# Minibinder design against flagellar assembly factor FliW from Solirubrobacterales

Target sequence: MSSLTIDSSRFGQLEIDSAAVLEFPEGLIGLAGSRYALLADDPEAPFIWLQSLEDASLALPVTNPHRFFADFAVEVVDEDVERLGLDGSSAMDVYVTVRAAPAVEEFTANLKAPILVRAGQAWQVINQAPGCELRVPLFASSETSGAATAGGNAEN

Starting binder: PPTRPIPARPPLGGAADRMSDEELKAELRKMLPPPPGLAELNEAIQERQDREIQNAVDRQAGREPSQ

Structure prediction before any mutation:
């Protein structure tokens, strides 16, 4: 068992299990760096932080999209599947980033560029699945029942 | 361009399936007051990502930039 000491502007200095490190061979879209860790105080926490190991100030909140979008699916163009070696034979863990808004009821998830995890490696991919957009509300509006799943927009 | 489904598995957060929307909102509210400076950084990061993701989407669709 090995551990690493990392610095986080949000959490201070941490010791993490080296098995919690994710290598992003192509990084996150638009961001520098290739090494991140999933940080949670509680292993059952519904929202966790994807903390950069190379930039202490870079941490993104992520969540499992399944709780919020029952029909969530990932479809990737064949070119990206081949380039990234995503053979599709086994399921991958999936996270989506959460974007804050002035009210928690307005927080959104990025279903257009989910993060796929397999065997300590991760990729942020462009998702072609219908309805998976950049800023999809996490919570159904109070204005309708039976709000749309996966990419639905209950408020507009 | 042709696409392929990627089988996705829920990550370790099974507790979220047992939580109500109100409990999940309460968890998110614990995140709302980030340290000073971090909130602004997270917003800038997400804006940059949104732009780059949209550029990638447009390229895969063969679209010219839209207004």
């Amino acid at each position: 068992m090995s551990s690493l000491t990392i610095d986080s502007s949000r959490f201070g200095q941490l010791e993490i299990d080296s098995a919690a490190v994710l290598e992003f061979p192509e990084g996150l879209i638009g961001l520098a760096g290739s090494r991140y860790a999933l940080l949670a105080d509680d292993p059952e926490a519904p929202f966790i932080w994807l903390q950069s190991l190379e930039d202490a100030s870079l941490a993104l909140p992520v969540t499992n999209p399944h709780r919020f979008f029952a029909d969530f699916a990932v479809e990737v163009v064949d070119e990206d599947v081949e380039r990234l070696g995503l053979d599709g034979s086994s399921a991958m863990d999936v996270y989506v980033t959460v974007r804050a808004a002035p009210a928690v009821e307005e927080f959104t998830a990025n279903l257009k560029a989910p993060i796929l995890v397999r065997a300590g490696q991760a990729w942020q991919v462009i998702n072609q699945a219908p309805g998976c957009e950049l800023r999809v509300p996490l919570f159904a509006s109070s204005e309708t029942s039976g709000a749309a799943t996966a990419g639905g927009n209950a408020e507009n | 361009p042709p696409t392929r489904p990627i089988p996705a598995r829920p990550p370790l957060g099974g507790a979220a399936d047992r939580m109500s929307d109100e409990e999940l909102k309460a968890e998110l509210r614990k995140m709302l007051p980030p340290p000073p400076g971090l909130a602004e950084l997270n917003e800038a990061i997400q804006e940059r990502q949104d732009r780059e993701i949209q550029n990638a989407v447009d390229r895969q669709a063969g679209r010219e930039p839209s207004q």

None of these binders was made or assayed, so every structure and outcome is a computed prediction.

## The binder's helices and the loop between them

The first variant was E27L + E43K. Binder Glu27 lay against target Pro46 and Phe47, and binder Glu43 formed a salt bridge with target Arg99. It ranked about level with the starting design, which remained the template. Leu27 kept only Pro46, Lys43 found no steady partner, and binder Glu47 lost its bridges to target Arg99 and Arg135. These charge pairs therefore seemed dispensable.

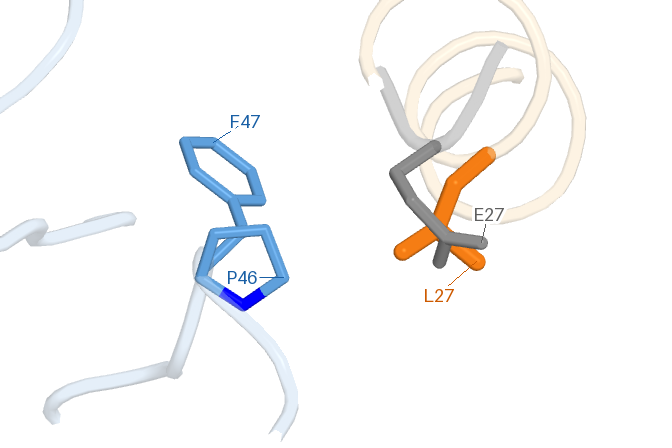
E27L, with the old side chain in gray, the new one in orange and target Pro46 and Phe47 in blue. Throughout, dashed lines are the polar contacts of just the one model drawn; some don't hold up in repeat predictions, and the text doesn't count them.

L32F + A56E changed binder Leu32, which touched target Phe107, and binder Ala56, which touched target Ile126. The variant ranked higher and became the template. Phe32 reached target Trp49, Pro61 and Ala100 as well as Phe107, while Glu56 kept Ile126 but approached the like charge of target Asp80. Fuller coverage of an aromatic patch was the likelier benefit, though neither edit was tried alone.

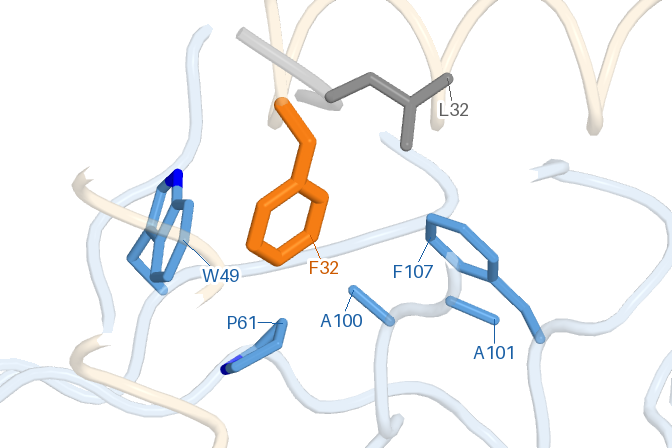
L32F beside target Trp49, Pro61, Ala100 and Phe107.

In L28I + E43A, binder Leu28 had been nestled among target Phe47, Val104, Phe107 and Phe139, and binder Glu43 paired with target Arg99. The ranking hardly moved, and neither edit was kept. Ile28 lost Phe139 but retained the rest of this hydrophobic pocket, which apparently sufficed. Ala43 only grazed Arg99, again suggesting that the salt bridge mattered little.

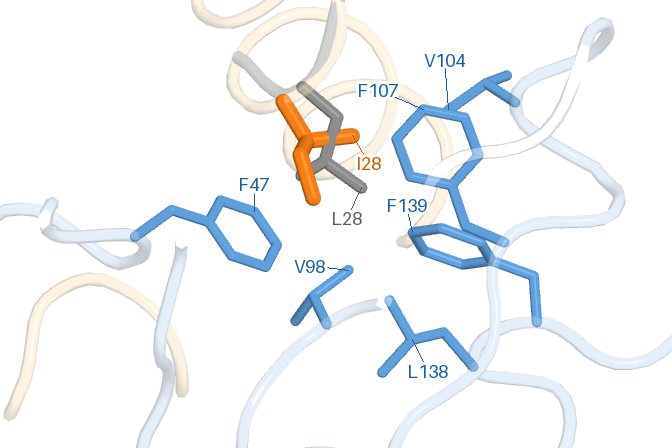
L28I among target Phe47, Val104, Phe107 and Phe139.

A8V + D50E altered binder Ala8, next to target Val94, and binder Asp50, which bridged to target Arg99 and Arg135 and touched Leu134. This pair ranked higher, giving a new template. Val8 added target Val74, and Glu50 preserved the salt bridges while also lying along Arg135. Either the extra nonpolar surface or the longer reach of the acid could have helped.

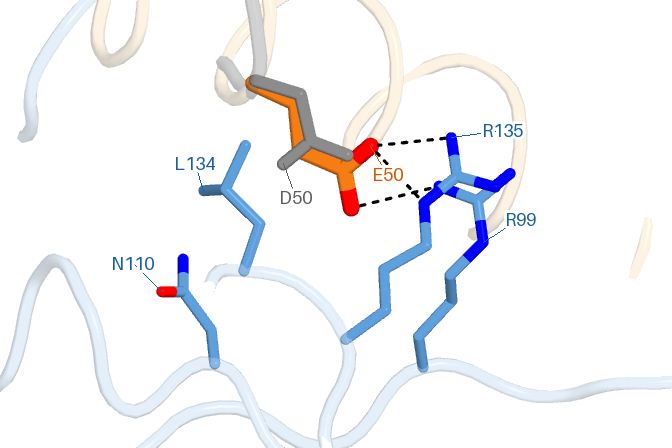
D50E with target Arg99, Leu134 and Arg135.

F32V + I53E replaced binder Phe32, on the target's Trp49 patch, and binder Ile53, seated against target Ile29, Ala113 and Leu134. It ranked lower and was dropped. Val32 scarcely reached target Phe107. Glu53 hydrogen-bonded to target Asn110 and Gln124, while binder Gln49 lost its own bond to Gln124. Uncovering the aromatic patch and putting a charge among nonpolar residues were both plausible costs.

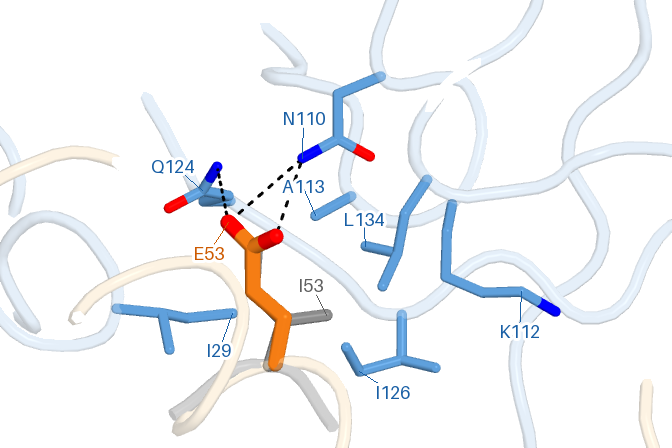
I53E near target Ile29, Asn110, Ala113, Gln124 and Leu134.

V8A + F32W took binder Val8, which touched target Val74 and Val94, back to alanine and enlarged binder Phe32 on the Trp49 patch. With no real change in rank, the template stood. Ala8 gave up Val74, and Trp32 held target Trp49, Ala100 and Phe107 but not Pro61. Another aromatic thus seemed acceptable. The result also hinted that Glu50 mattered more than Val8, unless tryptophan masked a loss.

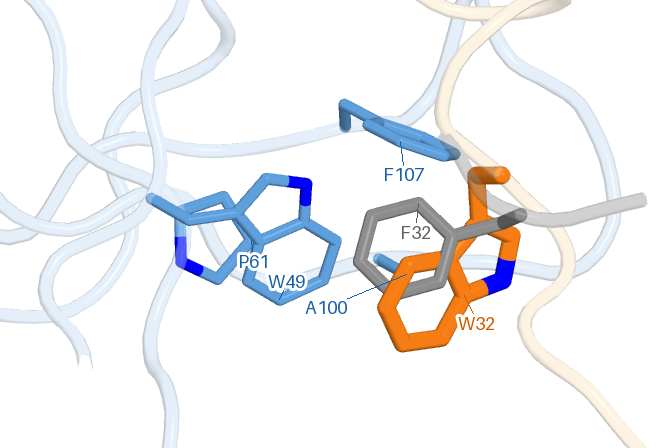
F32W with target Trp49, Pro61, Ala100 and Phe107.

D17M + E43K involved binder Asp17, which brushed target Arg67, and binder Glu43, the partner of target Arg99. The variant ranked alongside the template and was not adopted. Met17 rested on Arg67, while Lys43 had little contact with Arg99. Both positions appeared to be tolerant.

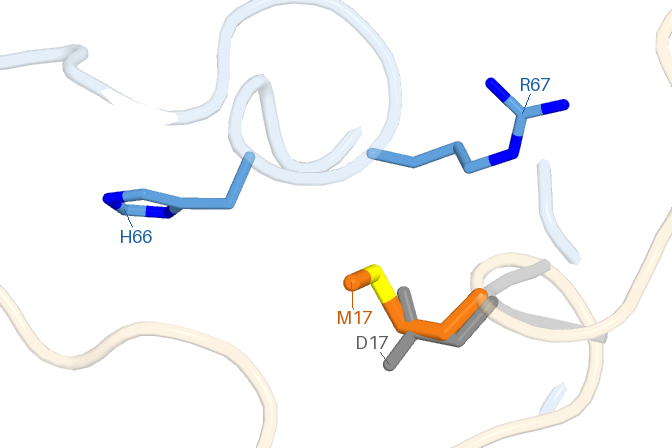
D17M next to target His66 and Arg67.

I45V + I53Y edited the second helix, where binder Ile45 touched target Leu31, Leu58 and Leu60, and binder Ile53 touched target Ile29, Ala113 and Leu134. It ranked far lower and was discarded. Val45 lost Leu60. Tyr53 extended to target Asn110 and hydrogen-bonded to Gln124, and binder Gln49 again lost that partner. As with glutamate, a polar group at position 53 may have disturbed a site suited to isoleucine, although Val45 could share the blame.

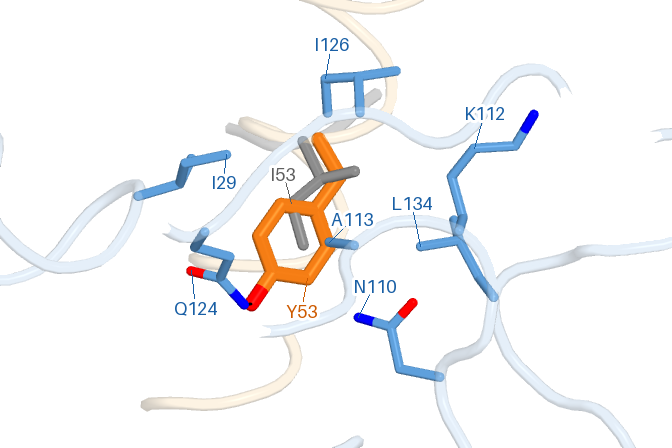
I53Y among target Ile29, Asn110, Ala113, Gln124 and Leu134.

Next came N42L + E64P. Binder Asn42 made only glancing contact with target Pro61, and binder Glu64 had no steady partner. Ranking higher, this variant took over as the template. Leu42 settled against target Trp49 and Pro61, the patch that binder Phe32 also covered, while Pro64 stayed clear of the target. Better nonpolar coverage probably helped, but an effect of proline on the binder's tail could not be excluded.

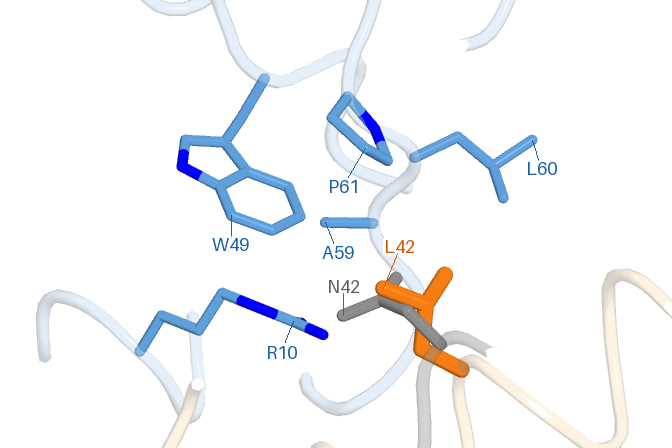
N42L beside target Trp49 and Pro61.

## The N-terminal segment and the helix contacts

In I6Y + M31W, binder Ile6 had lain on target Val74 and Val76, with a backbone hydrogen bond to Val74, and binder Met31 on target Phe47 and Trp49. The pair ranked lower and was set aside. Tyr6 kept the backbone bond but turned toward target Leu86, Gly88, Met92 and Leu116. Trp31 left Phe47 for target Arg10, Phe11 and Asp41, retaining Trp49. Binder Pro1 and Pro2 also lost side-chain contacts, so the larger rings may have fitted poorly despite their new partners.

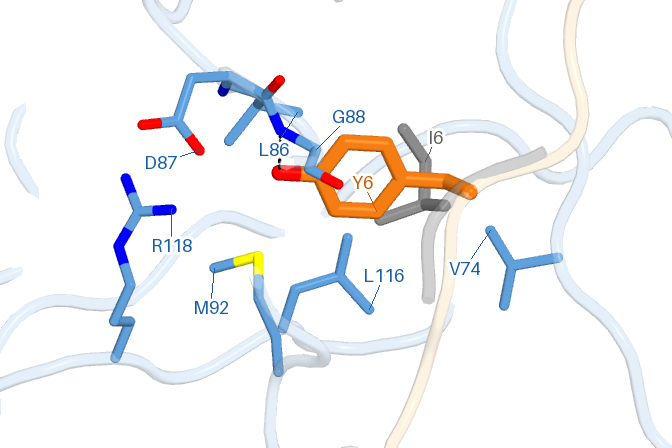
I6Y with target Val74, Leu86, Gly88, Met92 and Leu116.

D17Y + L41Y replaced binder Asp17, at the fringe of target Arg67, and binder Leu41, which touched target Ser57. The rank was essentially unchanged, as was the template. Tyr17 leaned on Arg67, and Tyr41 added target Leu58 and a hydrogen bond to Asp55. These contacts were perhaps too exposed to contribute much.

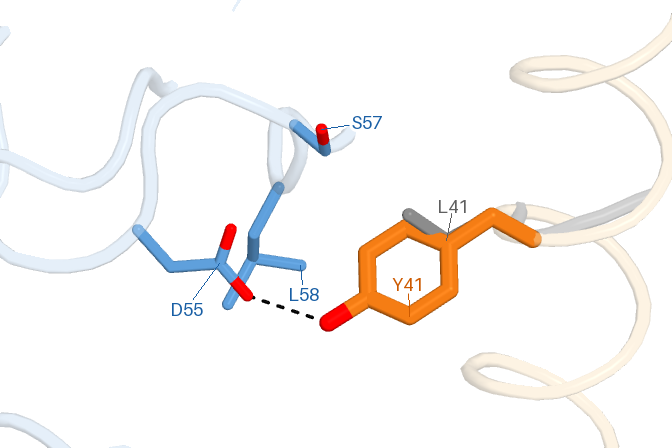
L41Y near target Asp55, Ser57 and Leu58.

L28K + E47R changed binder Leu28, in the pocket lined by target Phe47, Val104, Phe107 and Phe139, and binder Glu47, which bridged to target Arg99 and Arg135. It ranked far below the template and was rejected. Lys28 kept only Phe107 from that pocket and hydrogen-bonded to the backbone of target Pro102, while Arg47 sat near the positive Arg99. Because Glu47's bridges had been lost harmlessly before, the vacated pocket or charge repulsion was the more likely cause.

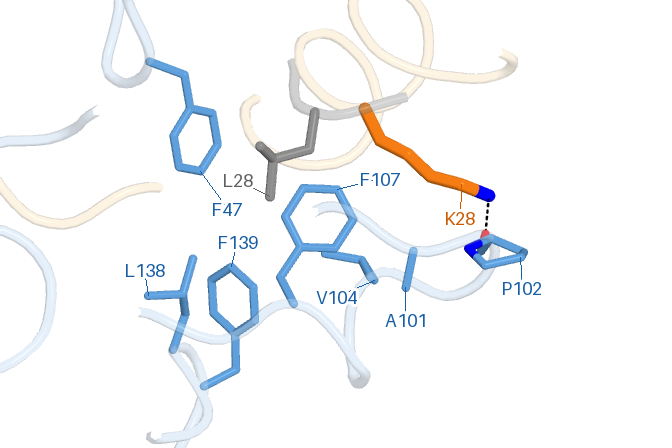
L28K with target Phe47, Pro102, Val104, Phe107 and Phe139.

P10F + A61L involved binder Pro10, against target His66, and binder Ala61, which lacked a steady contact. This variant ranked neither higher nor lower and was not kept. Phe10 spread over target Asn64, Pro65, His66, Phe72 and Val94, and Leu61 grazed target Gln128. Binder Pro11 lost Asn64, but the contacts did not clearly explain the lack of a gain.

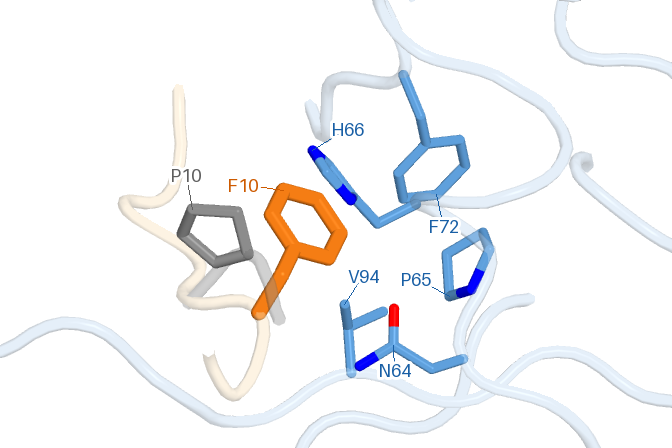
P10F beside target Asn64, Pro65, His66, Phe72 and Val94.

For A16E + L28M, the old residues were binder Ala16, touching target Pro46 and hydrogen-bonded through its backbone to Arg67, and binder Leu28 in its hydrophobic pocket. The variant ranked lower, so the template stayed. Met28 kept the pocket contacts and added target Leu138. Glu16 lost steady contact, and binder Pro11 and Ala15 lost target Asn64 and Glu44, respectively. An acid near Glu44 may have unsettled this loop, though methionine's flexibility could also have been costly.

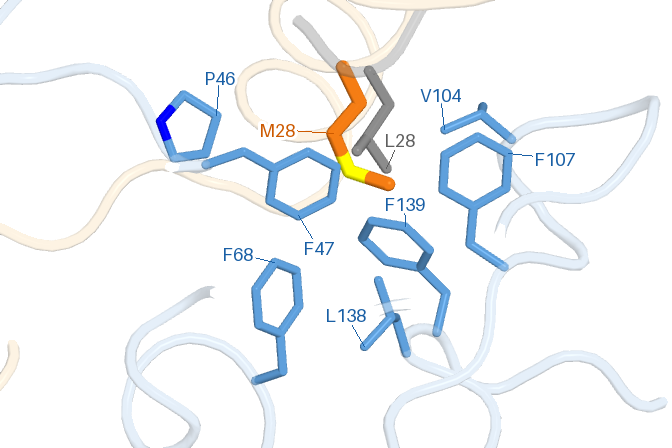
L28M among target Phe47, Val104, Phe107, Leu138 and Phe139.

## The extended strand and loop

P11T + E43D changed binder Pro11, which touched target Asn64, and binder Glu43, paired with target Arg99. It ranked on a par with the template and was not carried forward. Thr11 hydrogen-bonded to Asn64 and Asp43 maintained the salt bridge, so each seemed an even exchange.

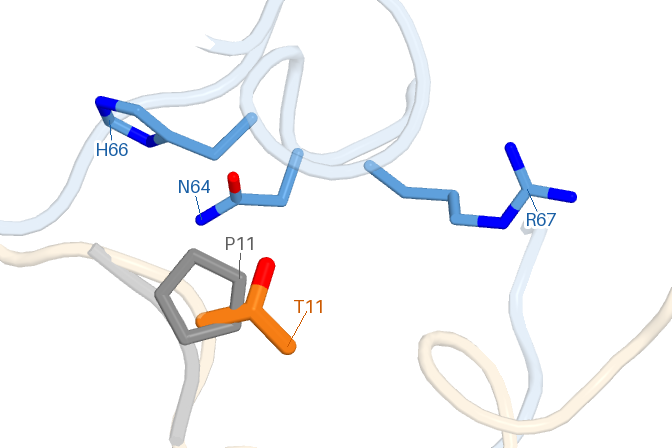
P11T near target Asn64, His66 and Arg67.

In P2N + A16Q, binder Pro2 had rested on target Asp78 and shared a backbone hydrogen bond with it, while binder Ala16 contacted target Pro46 and Arg67. No clear shift in rank followed, and the template was retained. Asn2 preserved the backbone bond, and Gln16 kept Pro46 but lost Arg67. That tolerance suggested that any harm from Glu16 had come from its charge more than its size.

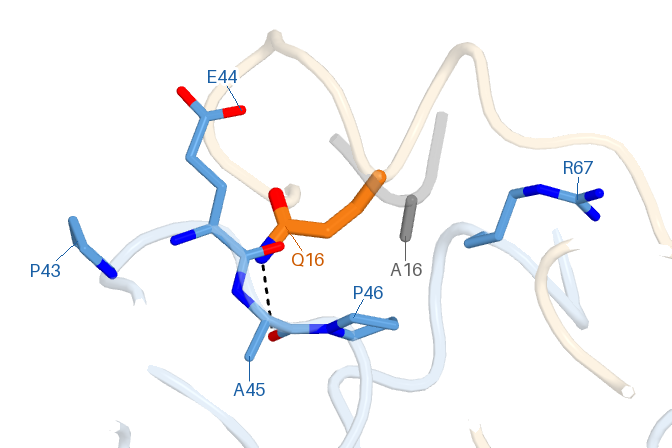
A16Q with target Glu44, Pro46 and Arg67.

V8T + K25P replaced binder Val8, on target Val74 and Val94, and binder Lys25, which lay along target Val104, Glu105 and Phe139. This combination ranked lower and was abandoned. Thr8 retained the valine contacts and hydrogen-bonded to target His66, whereas Pro25 kept only Phe139. Proline lacks the amide hydrogen that a helix needs, so distortion of the first helix was the likelier problem.

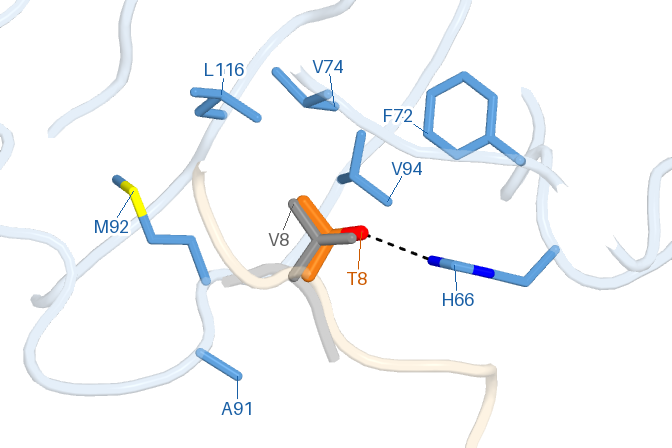
V8T beside target His66, Val74 and Val94.

P2D + S20T edited binder Pro2, against target Asp78, and binder Ser20, which skimmed target Arg67. It ranked much like the template, and neither edit was adopted. Asp2 held the backbone bond to Asp78 despite their like charges, and Thr20 remained marginal. As with asparagine, the main chain at position 2 seemed to matter more than the side chain.

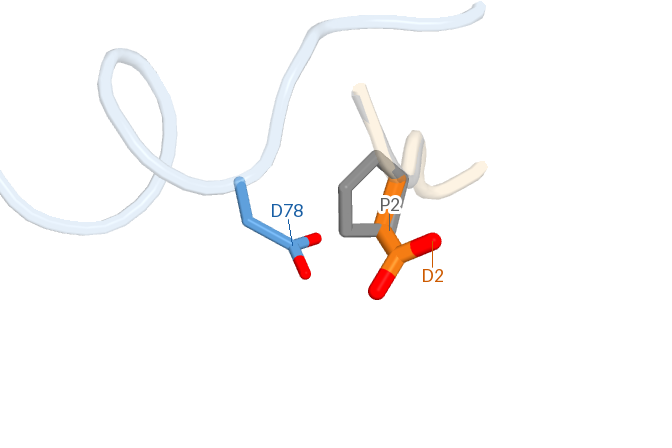
P2D next to target Asp78.

## The resulting interface

The best design carried A8V + L32F + N42L + D50E + A56E + E64P. It ranked far higher than the start, and its interface was predicted with confidence.

Final binder: PPTRPIPVRPPLGGAADRMSDEELKAELRKMFPPPPGLAELLEAIQERQEREIQNEVDRQAGRPPSQ

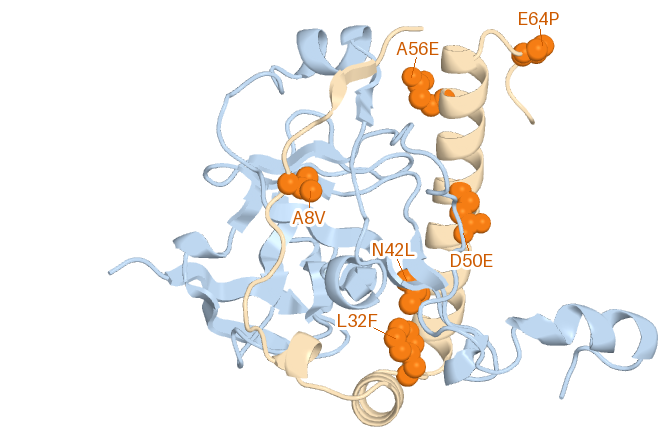
The final complex, with the target pale blue, the binder pale orange and the side chains that differ from the start as orange spheres.

The predictions favored nonpolar coverage of the target's Trp49, Pro61 and Phe107 patch, with an aromatic at binder position 32 and leucine at 42. They also favored leucine or isoleucine at binder 28, facing target Phe47, Val104 and Phe107, and isoleucine at binder 53, facing target Ile29, Ala113 and Leu134. Binder Ile6, Met31 and Ile45 looked worth keeping. Since the edits came in pairs, all these assignments remain inferences.

Among polar contacts, the models favored glutamate at binder 50, between target Arg99 and Arg135. The best design also retained binder Gln49's hydrogen bond to target Gln124, and backbone pairing from the binder's N-terminal segment to target Val74, Val76, Asp78 and Met92. Binder positions 2, 17 and 43 accepted varied side chains.

The predictions argued against a charge at binder 28 or 53, bulky rings at 6, 31 or 53, valine at 32, arginine at 47, glutamate at 16 and proline within the first helix. Additional contacts around the rim generally brought no predicted benefit.